# Fitting a minibinder to a histidine kinase

A phenylalanine ring stands at the end of a strip of leucines and valines on our target, a histidine kinase from Bdellovibrionota. That strip forms part of the site for a helical minibinder of 68 residues.

Target: MKHISVEEFTTPAVHVVDQNASIDIAFKIMKDNGIRHLPVSDGNQIVGIISERDVMSIYGKSWCDGVLVKDFMNESVLAVNKDDSLGEVAYQLSSNKVGSAIVLNNRNRVYGIFTVTDALNALVEVFVDDAYKRSDLRN

Starting binder: MTPEERAREYKAWAQGLNLRELIALARKTASDGLSGKMDSFDASFNLTLTVVVLEERKKELEREGANQ

Folding the sequences together gives this model.
């Protein structure tokens, strides 16, 4: 398969939340910045992903005021490098049934989140529609 | 069925398609996954394999032209 980096189809995620933060803080970050997925850190590495849909499933319930991100986050994370192959990352998501990957830069910091929805769009654009070719190659 | 067996069977089936059919299959698979008509993991799995077969077919055609 032609090597196209997953970076080319990943929207940068500039925000990360600490696993000990409240889900109210995570929700505010997502709402204020218009993002639906937020990487979760333990201070050293990404340990999970929390989504707006997940938070909304419990939002407004009386017991959620003290809920920490680590108590609710999805710990089934796939971590990949921004230079990794688009096709390989897409296959890893589907074969492991993981809805999104944390995309890391060369300094092992979060670059962004790449989802199964992103994979469906990107694979067609790059390999079927030939729309990607001129913008990426920089011939 | 294991993912490996599923992948092998899907590839074998897709290898019987011509280039036009592979392109149409890829577009339909992506559309079905995005609309929810097909499970998104199944759509992503099948689309990835369809693209692999499509790229293999393109390369085979290139080699056949270069060898003639």
């Amino acid at each position: 398969m032609k090597h196209i980096s997953v970076e080319e189809f990943t929207t940068p995620a500039v925000h990360v939340v600490d696993q000990n933060a409240s889900i109210d803080i995570a929700f505010k970050i997502m709402k204020d910045n218009g993002i639906r997925h937020l990487p979760v850190s333990d201070g050293n590495q990404i340990v999970g992903i929390i989504s707006e849909r997940d938070v909304m499933s419990i939002y407004g319930k009386s017991w959620c005021d003290g809920v920490l991100v680590k108590d609710f986050m999805n710990e089934s994370v796939l971590a990949v490098n921004k230079d990794d192959s688009l096709g390989e990352v897409a296959y890893q998501l589907s074969s492991n049934k993981v809805g999104s990957a944390i995309v890391l830069n060369n300094r092992n910091r979060v670059y962004g989140i790449f989802t199964v929805t992103d994979a469906l769009n990107a694979l067609v654009e790059v390999f079927v529609d030939d729309a990607y070719k001129r913008s990426d190659l920089r011939n | 069925m294991t993912p490996e067996e599923r992948a092998r069977e899907y590839k074998a089936w897709a290898q019987g398609l011509n280039l036009r059919e592979l392109i149409a299959l890829a577009r339909k698979t992506a559309s079905d996954g995005l609309s929810g008509k097909m499970d998104s993991f199944d759509a992503s799995f099948n689309l990835t394999l369809t693209v692999v077969v499509l790229e293999e077919r393109k390369k085979e055609l290139e080699r056949e032209g270069a060898n003639q």

All structures and binding outcomes here come from computation, not experiment. Each variant is built on, and compared with, the best design so far, called the incumbent.

## Glu55 to Tyr

Binder Glu55, on helix 3, rests against target Phe127. With tyrosine here, the predicted interaction suffers. No reliable bound arrangement emerges; the bulky ring may fit poorly, even beside another aromatic.

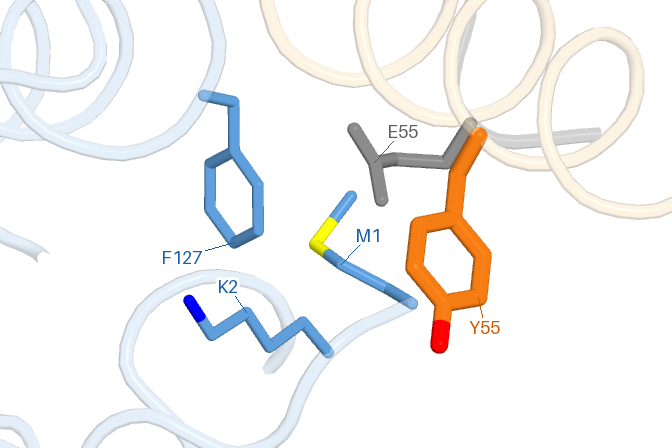
Glu55 to Tyr, overlaid on the earlier pose, with the old side chain gray, the new orange, and target Met1, Lys2 and Phe127 blue. These views use one predicted model apiece and draw its polar contacts as dashes; some don't hold up in repeat predictions, and the text doesn't count them.

## Phe45 to Ile

Binder Phe45, also on helix 3, covers target Tyr91, Ser94 and Ser95. The computed verdict on isoleucine is worsened binding. Its placement is uncertain, but a branched chain probably cannot replace the ring's broad face.

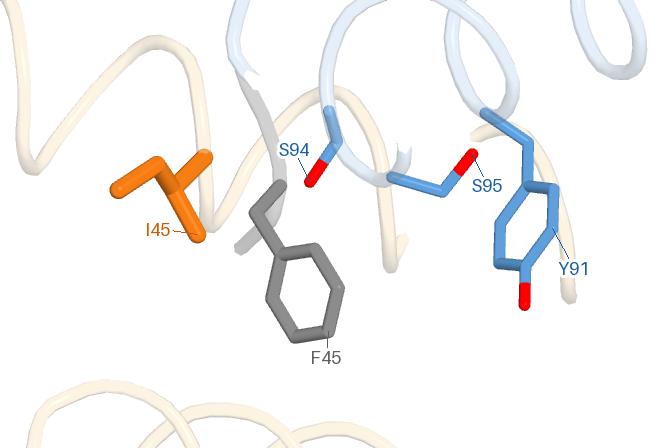
Phe45 to Ile, beside target Tyr91, Ser94 and Ser95.

## Phe41 to Met, Ala43 to Thr and Glu55 to Arg

On helix 3, Phe41 meets target Val116 and the loop of Lys97, Val98 and Gly99. Ala43 grazes target Leu120, and Glu55 meets target Phe127. Together the mutations loosen the modelled grip. The pose is unresolved, and no single change can be blamed.

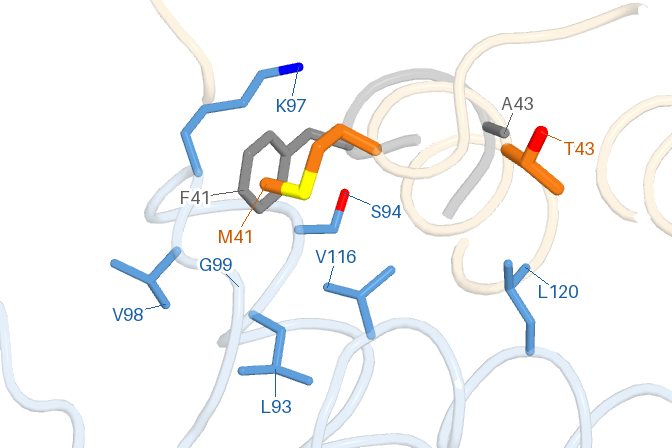
Phe41 to Met and Ala43 to Thr, with target Lys97, Val98, Val116 and Leu120.

## Phe41 to Glu

Now only Phe41 changes, trading its ring against the target loop and Val116 for glutamate. This is predicted to leave a poorer binder. No dependable pose results, plausibly because burying a charge is costly, even near target Lys97.

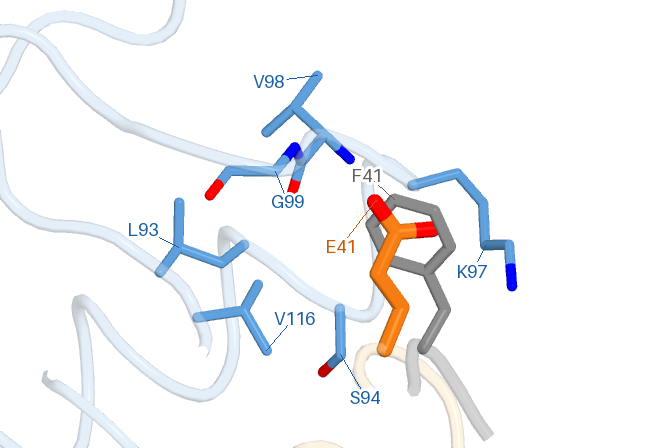
Phe41 to Glu, with target Lys97, Val98, Gly99 and Val116.

## Val52 to Ile

Binder Val52, on helix 3, touches target Met1. Isoleucine is likely neutral for binding. It makes no lasting target contact, suggesting that the original contact matters little. The starting design remains the incumbent.

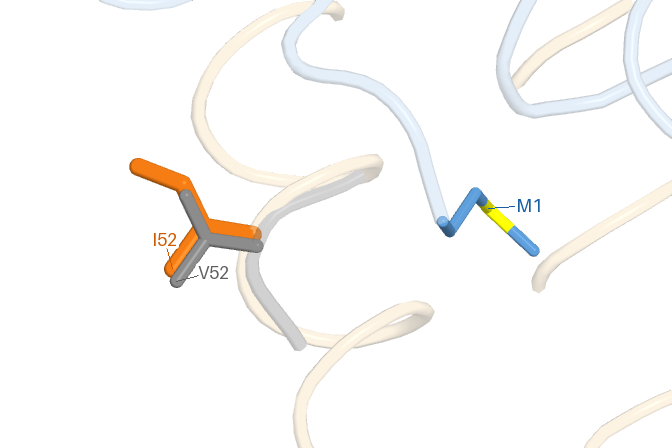
Val52 to Ile, near target Met1.

## Ser40 to Asn, Ser44 to Asp and Phe45 to Leu

On helix 3, Ser40 skims target Val116, while Ser44 just reaches target Ala90, Ser94, Val116, Ala119 and Leu120. Phe45 covers the target's Tyr91 patch. The predicted interaction suffers, leaving no clear pose. A charge in nonpolar surroundings or the lost ring could be responsible.

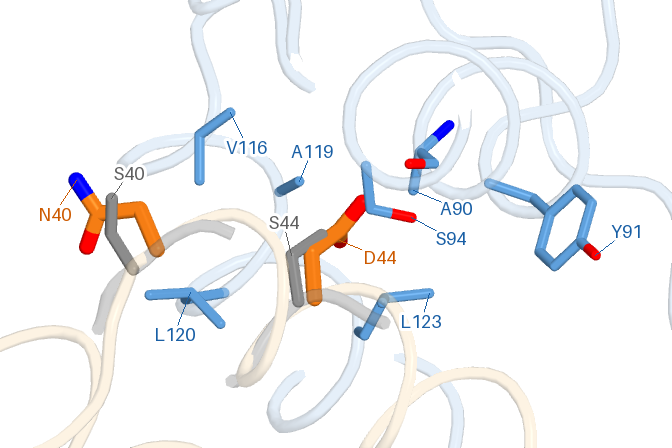
Ser44 to Asp and Ser40 to Asn, overlaid on the earlier pose near target Ala90, Ser94, Val116 and Leu120.

## Gly33 to Trp, Phe45 to Asp and Leu47 to Thr

Gly33, on helix 2, brushes target Leu120. On helix 3, Phae45 covers the Tyr91 patch and Leu47 meets target Leu120, Leu123 and Val124. The computed verdict is worsened binding, with uncertain contacts. Crowding and lost hydrophobic surface are both plausible causes.

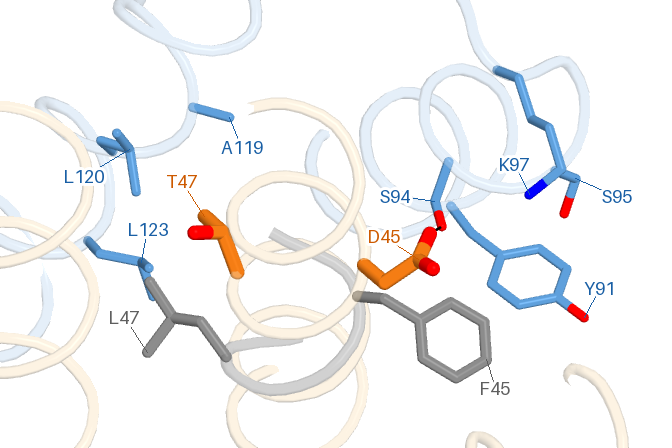
Leu47 to Thr and Phe45 to Asp, with target Tyr91, Ser94, Leu120 and Leu123.

## Leu61 to Asn

Binder Leu61, late in helix 3, has no persistent target contact. Asparagine tightens the predicted grip greatly, and this variant becomes the incumbent. Asn61 also makes no stable contact, so the interface does not explain the gain.

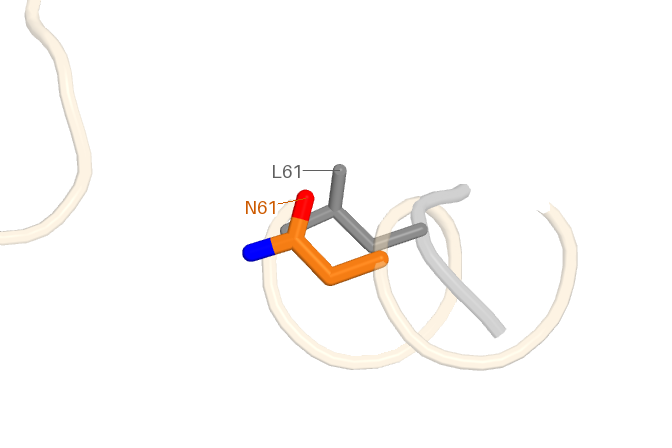
Leu61 to Asn, with no target residue near enough to draw.

## Phe41 to Ile, Phe45 to Val and Leu47 to Thr

These binder residues cover the target's loop, Tyr91 patch and Leu120 strip, respectively. The variant is predicted to be a far poorer binder than the incumbent, with no settled pose. All the replacements branch next to the backbone, which may cost both reach and helix stability.

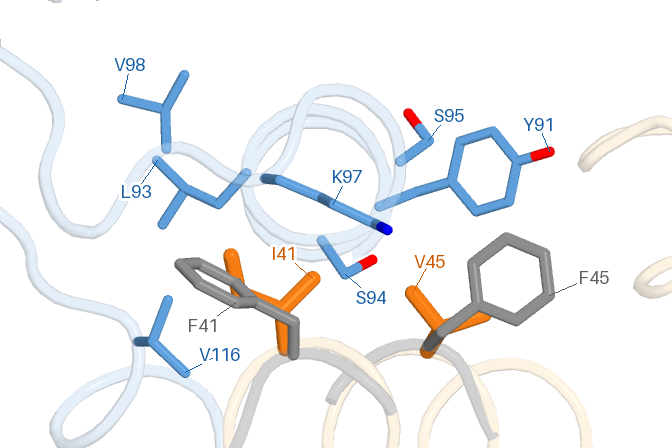
Phe41 to Ile and Phe45 to Val, overlaid on the earlier pose near target Tyr91, Ser94, Val98 and Val116.

## Arg27 to Val

Binder Arg27, on helix 2, lies against target Val128 and forms a salt bridge with target Asp129. Valine is likely very detrimental to binding. Its contacts are unresolved, but it cannot form the salt bridge, a probable cause.

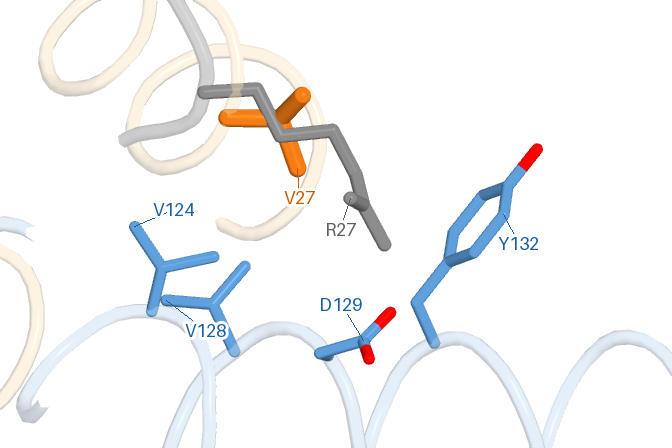
Arg27 to Val, with target Val128, Asp129 and Tyr132.

## Arg27 to Leu

Leucine now replaces the same arginine beside target Val128 and Asp129. The modelled interaction suffers greatly, and no trustworthy pose appears. A larger hydrocarbon apparently cannot make up for the missing charge.

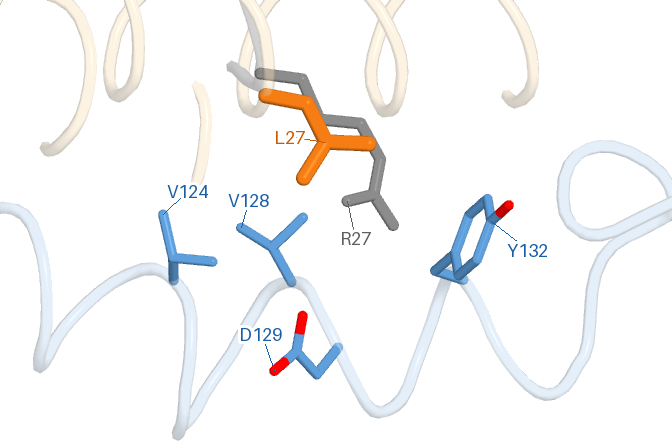
Arg27 to Leu, near target Val124, Val128 and Asp129.

## Phe45 to Thr

Threonine replaces the binder ring over target Tyr91, Ser94 and Ser95. The computed verdict is sharply worsened binding, with no clear placement. As with isoleucine, the lost aromatic surface is the likely reason.

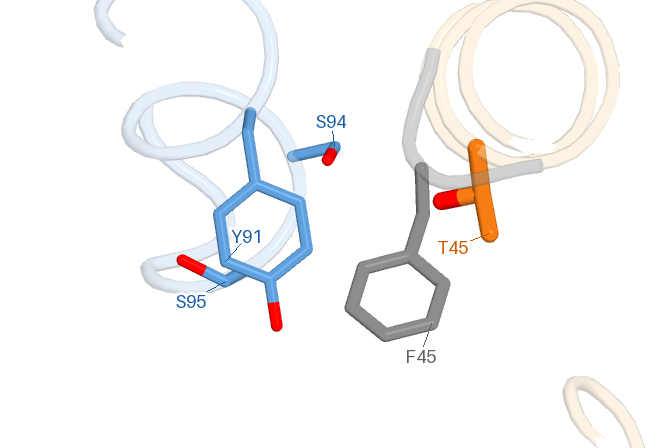
Phe45 to Thr, beside target Tyr91, Ser94 and Ser95.

## Gly33 to Lys

Binder Gly33, in glancing contact with target Leu120, becomes lysine. The predicted grip is greatly loosened, and the pose becomes uncertain. There may be little room for a side chain, which would also fit the earlier variant containing Trp33.

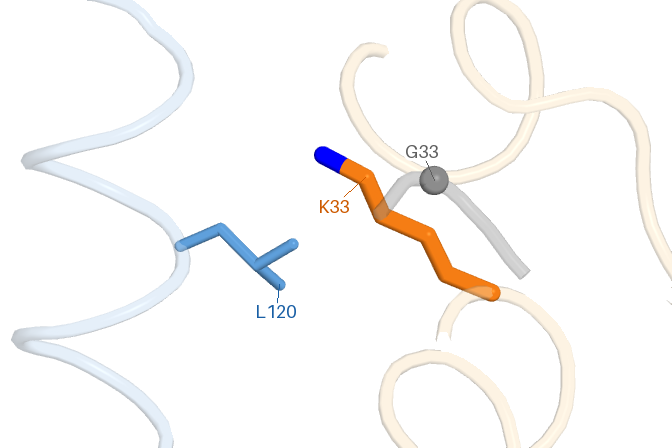
Gly33 to Lys, beside target Leu120.

## Val51 to Thr

Binder Val51, on helix 3, presses against target Phe127. Threonine is predicted to leave a poorer binder. It still meets Phe127 and is similar in shape, so its hydroxyl probably suits the ring less well than a methyl does.

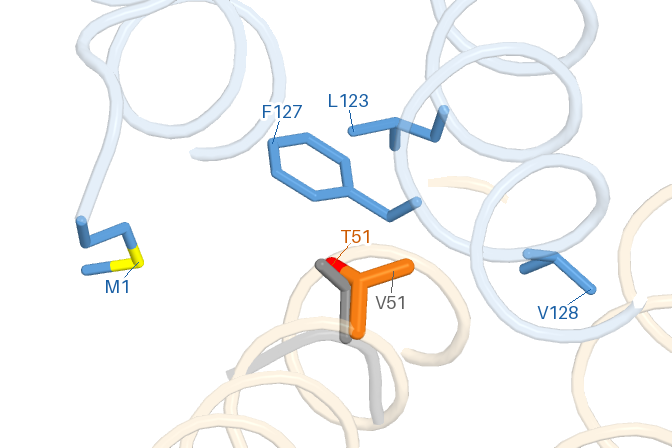
Val51 to Thr, with target Met1, Leu123, Phe127 and Val128.

## Arg27 to Met

Methionine replaces the arginine that touches target Val128 and pairs with Asp129. This is likely very detrimental to binding, and no reliable pose emerges. Even a long, flexible chain falls short, again pointing to the charge.

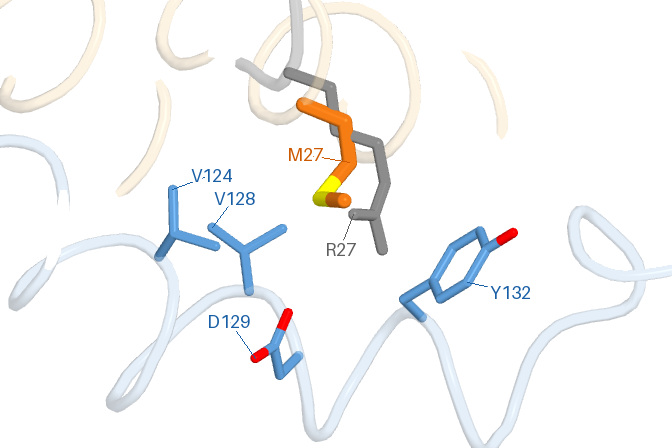
Arg27 to Met, with target Val128, Asp129 and Tyr132.

## Glu55 to Trp

In the incumbent, Glu55 touches target Met1 and Phe127. With tryptophan, the predicted interaction suffers greatly and the contacts are unresolved. As with tyrosine, added bulk or the lost carboxylate could be the cause.

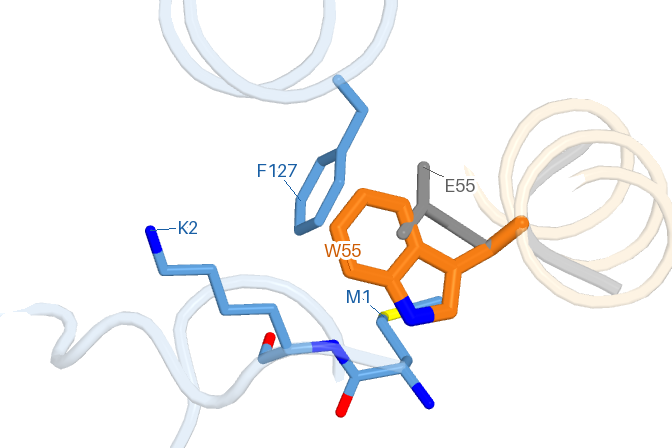
Glu55 to Trp, overlaid on the earlier pose near target Met1, Lys2 and Phe127.

## Ser44 to Leu

Binder Ser44 only skims target Ala90, Ser94, Val116, Ala119 and Leu120. The computed verdict on leucine is improved binding, and it joins Asn61 in the incumbent. Leu44 nestles against those same residues, probably filling a mostly nonpolar hollow, although binder Thr48 eases away from target Tyr91.

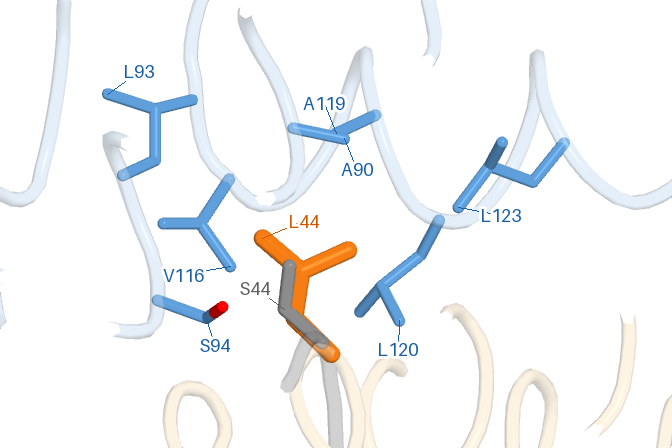
Ser44 to Leu, among target Ala90, Ser94, Val116, Ala119 and Leu120.

## Thr48 to Val, Lys58 to Gln and Gln68 to Asn

On helix 3, Thr48 grazes target Ala90, Tyr91 and Leu123, and Lys58 meets target Ala131. Gln68, in the binder's tail, has no lasting contact. Together the mutations tighten the predicted grip, and all are kept.

Val48 sits against target Ala90 and Tyr91, Gln58 retains Ala131, and Asn68 stays free. Elsewhere, Arg27 gains target Tyr132 and Glu55 hydrogen bonds to the backbone of target Met1 and Lys2, while Ile23 loses target Val128. Better nonpolar packing at position 48 may contribute, but its effect is not isolated.

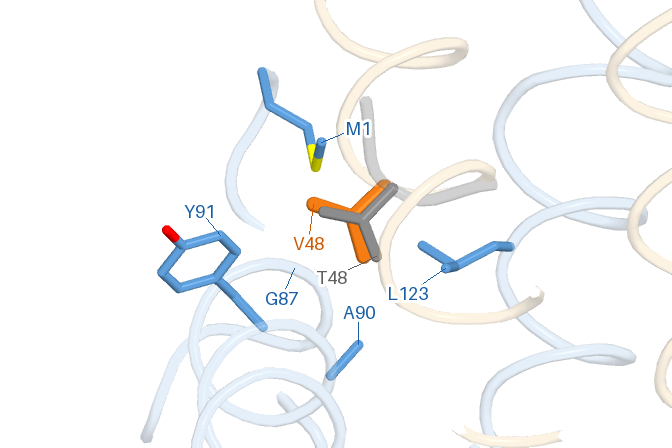
Thr48 to Val, with target Ala90, Tyr91 and Leu123.

## The resulting design

The best design carries Ser44 to Leu, Thr48 to Val, Lys58 to Gln, Leu61 to Asn and Gln68 to Asn. It has a confidently modelled interface and is predicted to bind far better than the start.

Final binder: MTPEERAREYKAWAQGLNLRELIALARKTASDGLSGKMDSFDALFNLVLTVVVLEERQKENEREGANN

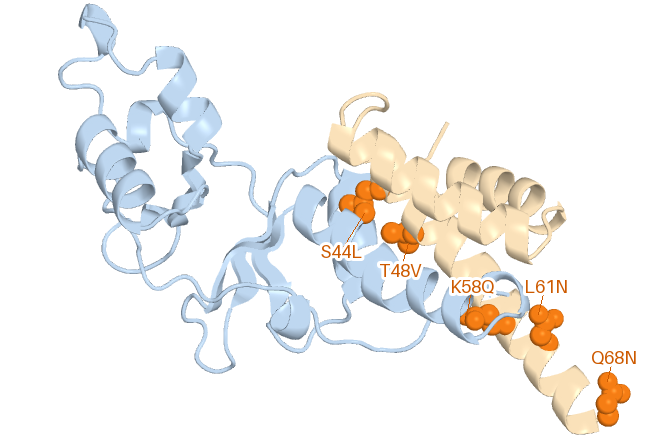
The final complex, with the target pale blue, the binder pale orange and the changed side chains as orange spheres.

## What this target wants

The predictions favor a hydrophobic face on binder helix 3: Phe41 against the target loop, Phe45 over Tyr91, Leu44 in the hollow by Ala90 and Ala119, and Val51 against Phe127. Binder Leu34, Leu47 and Val48 extend the nonpolar contact, though none is tested alone.

At the edges, they favor Arg27 for pairing with target Asp129, and Glu55 beside the start of the target chain. Binder Glu62 adds an untested salt bridge to target Arg134. Away from the interface, asparagine is preferred to leucine at binder position 61.

They argue against smaller or charged replacements for the binder's two interface phenylalanines, uncharged chains at 27, bulk at 33, a hydroxyl at 51 and large aromatics at 55.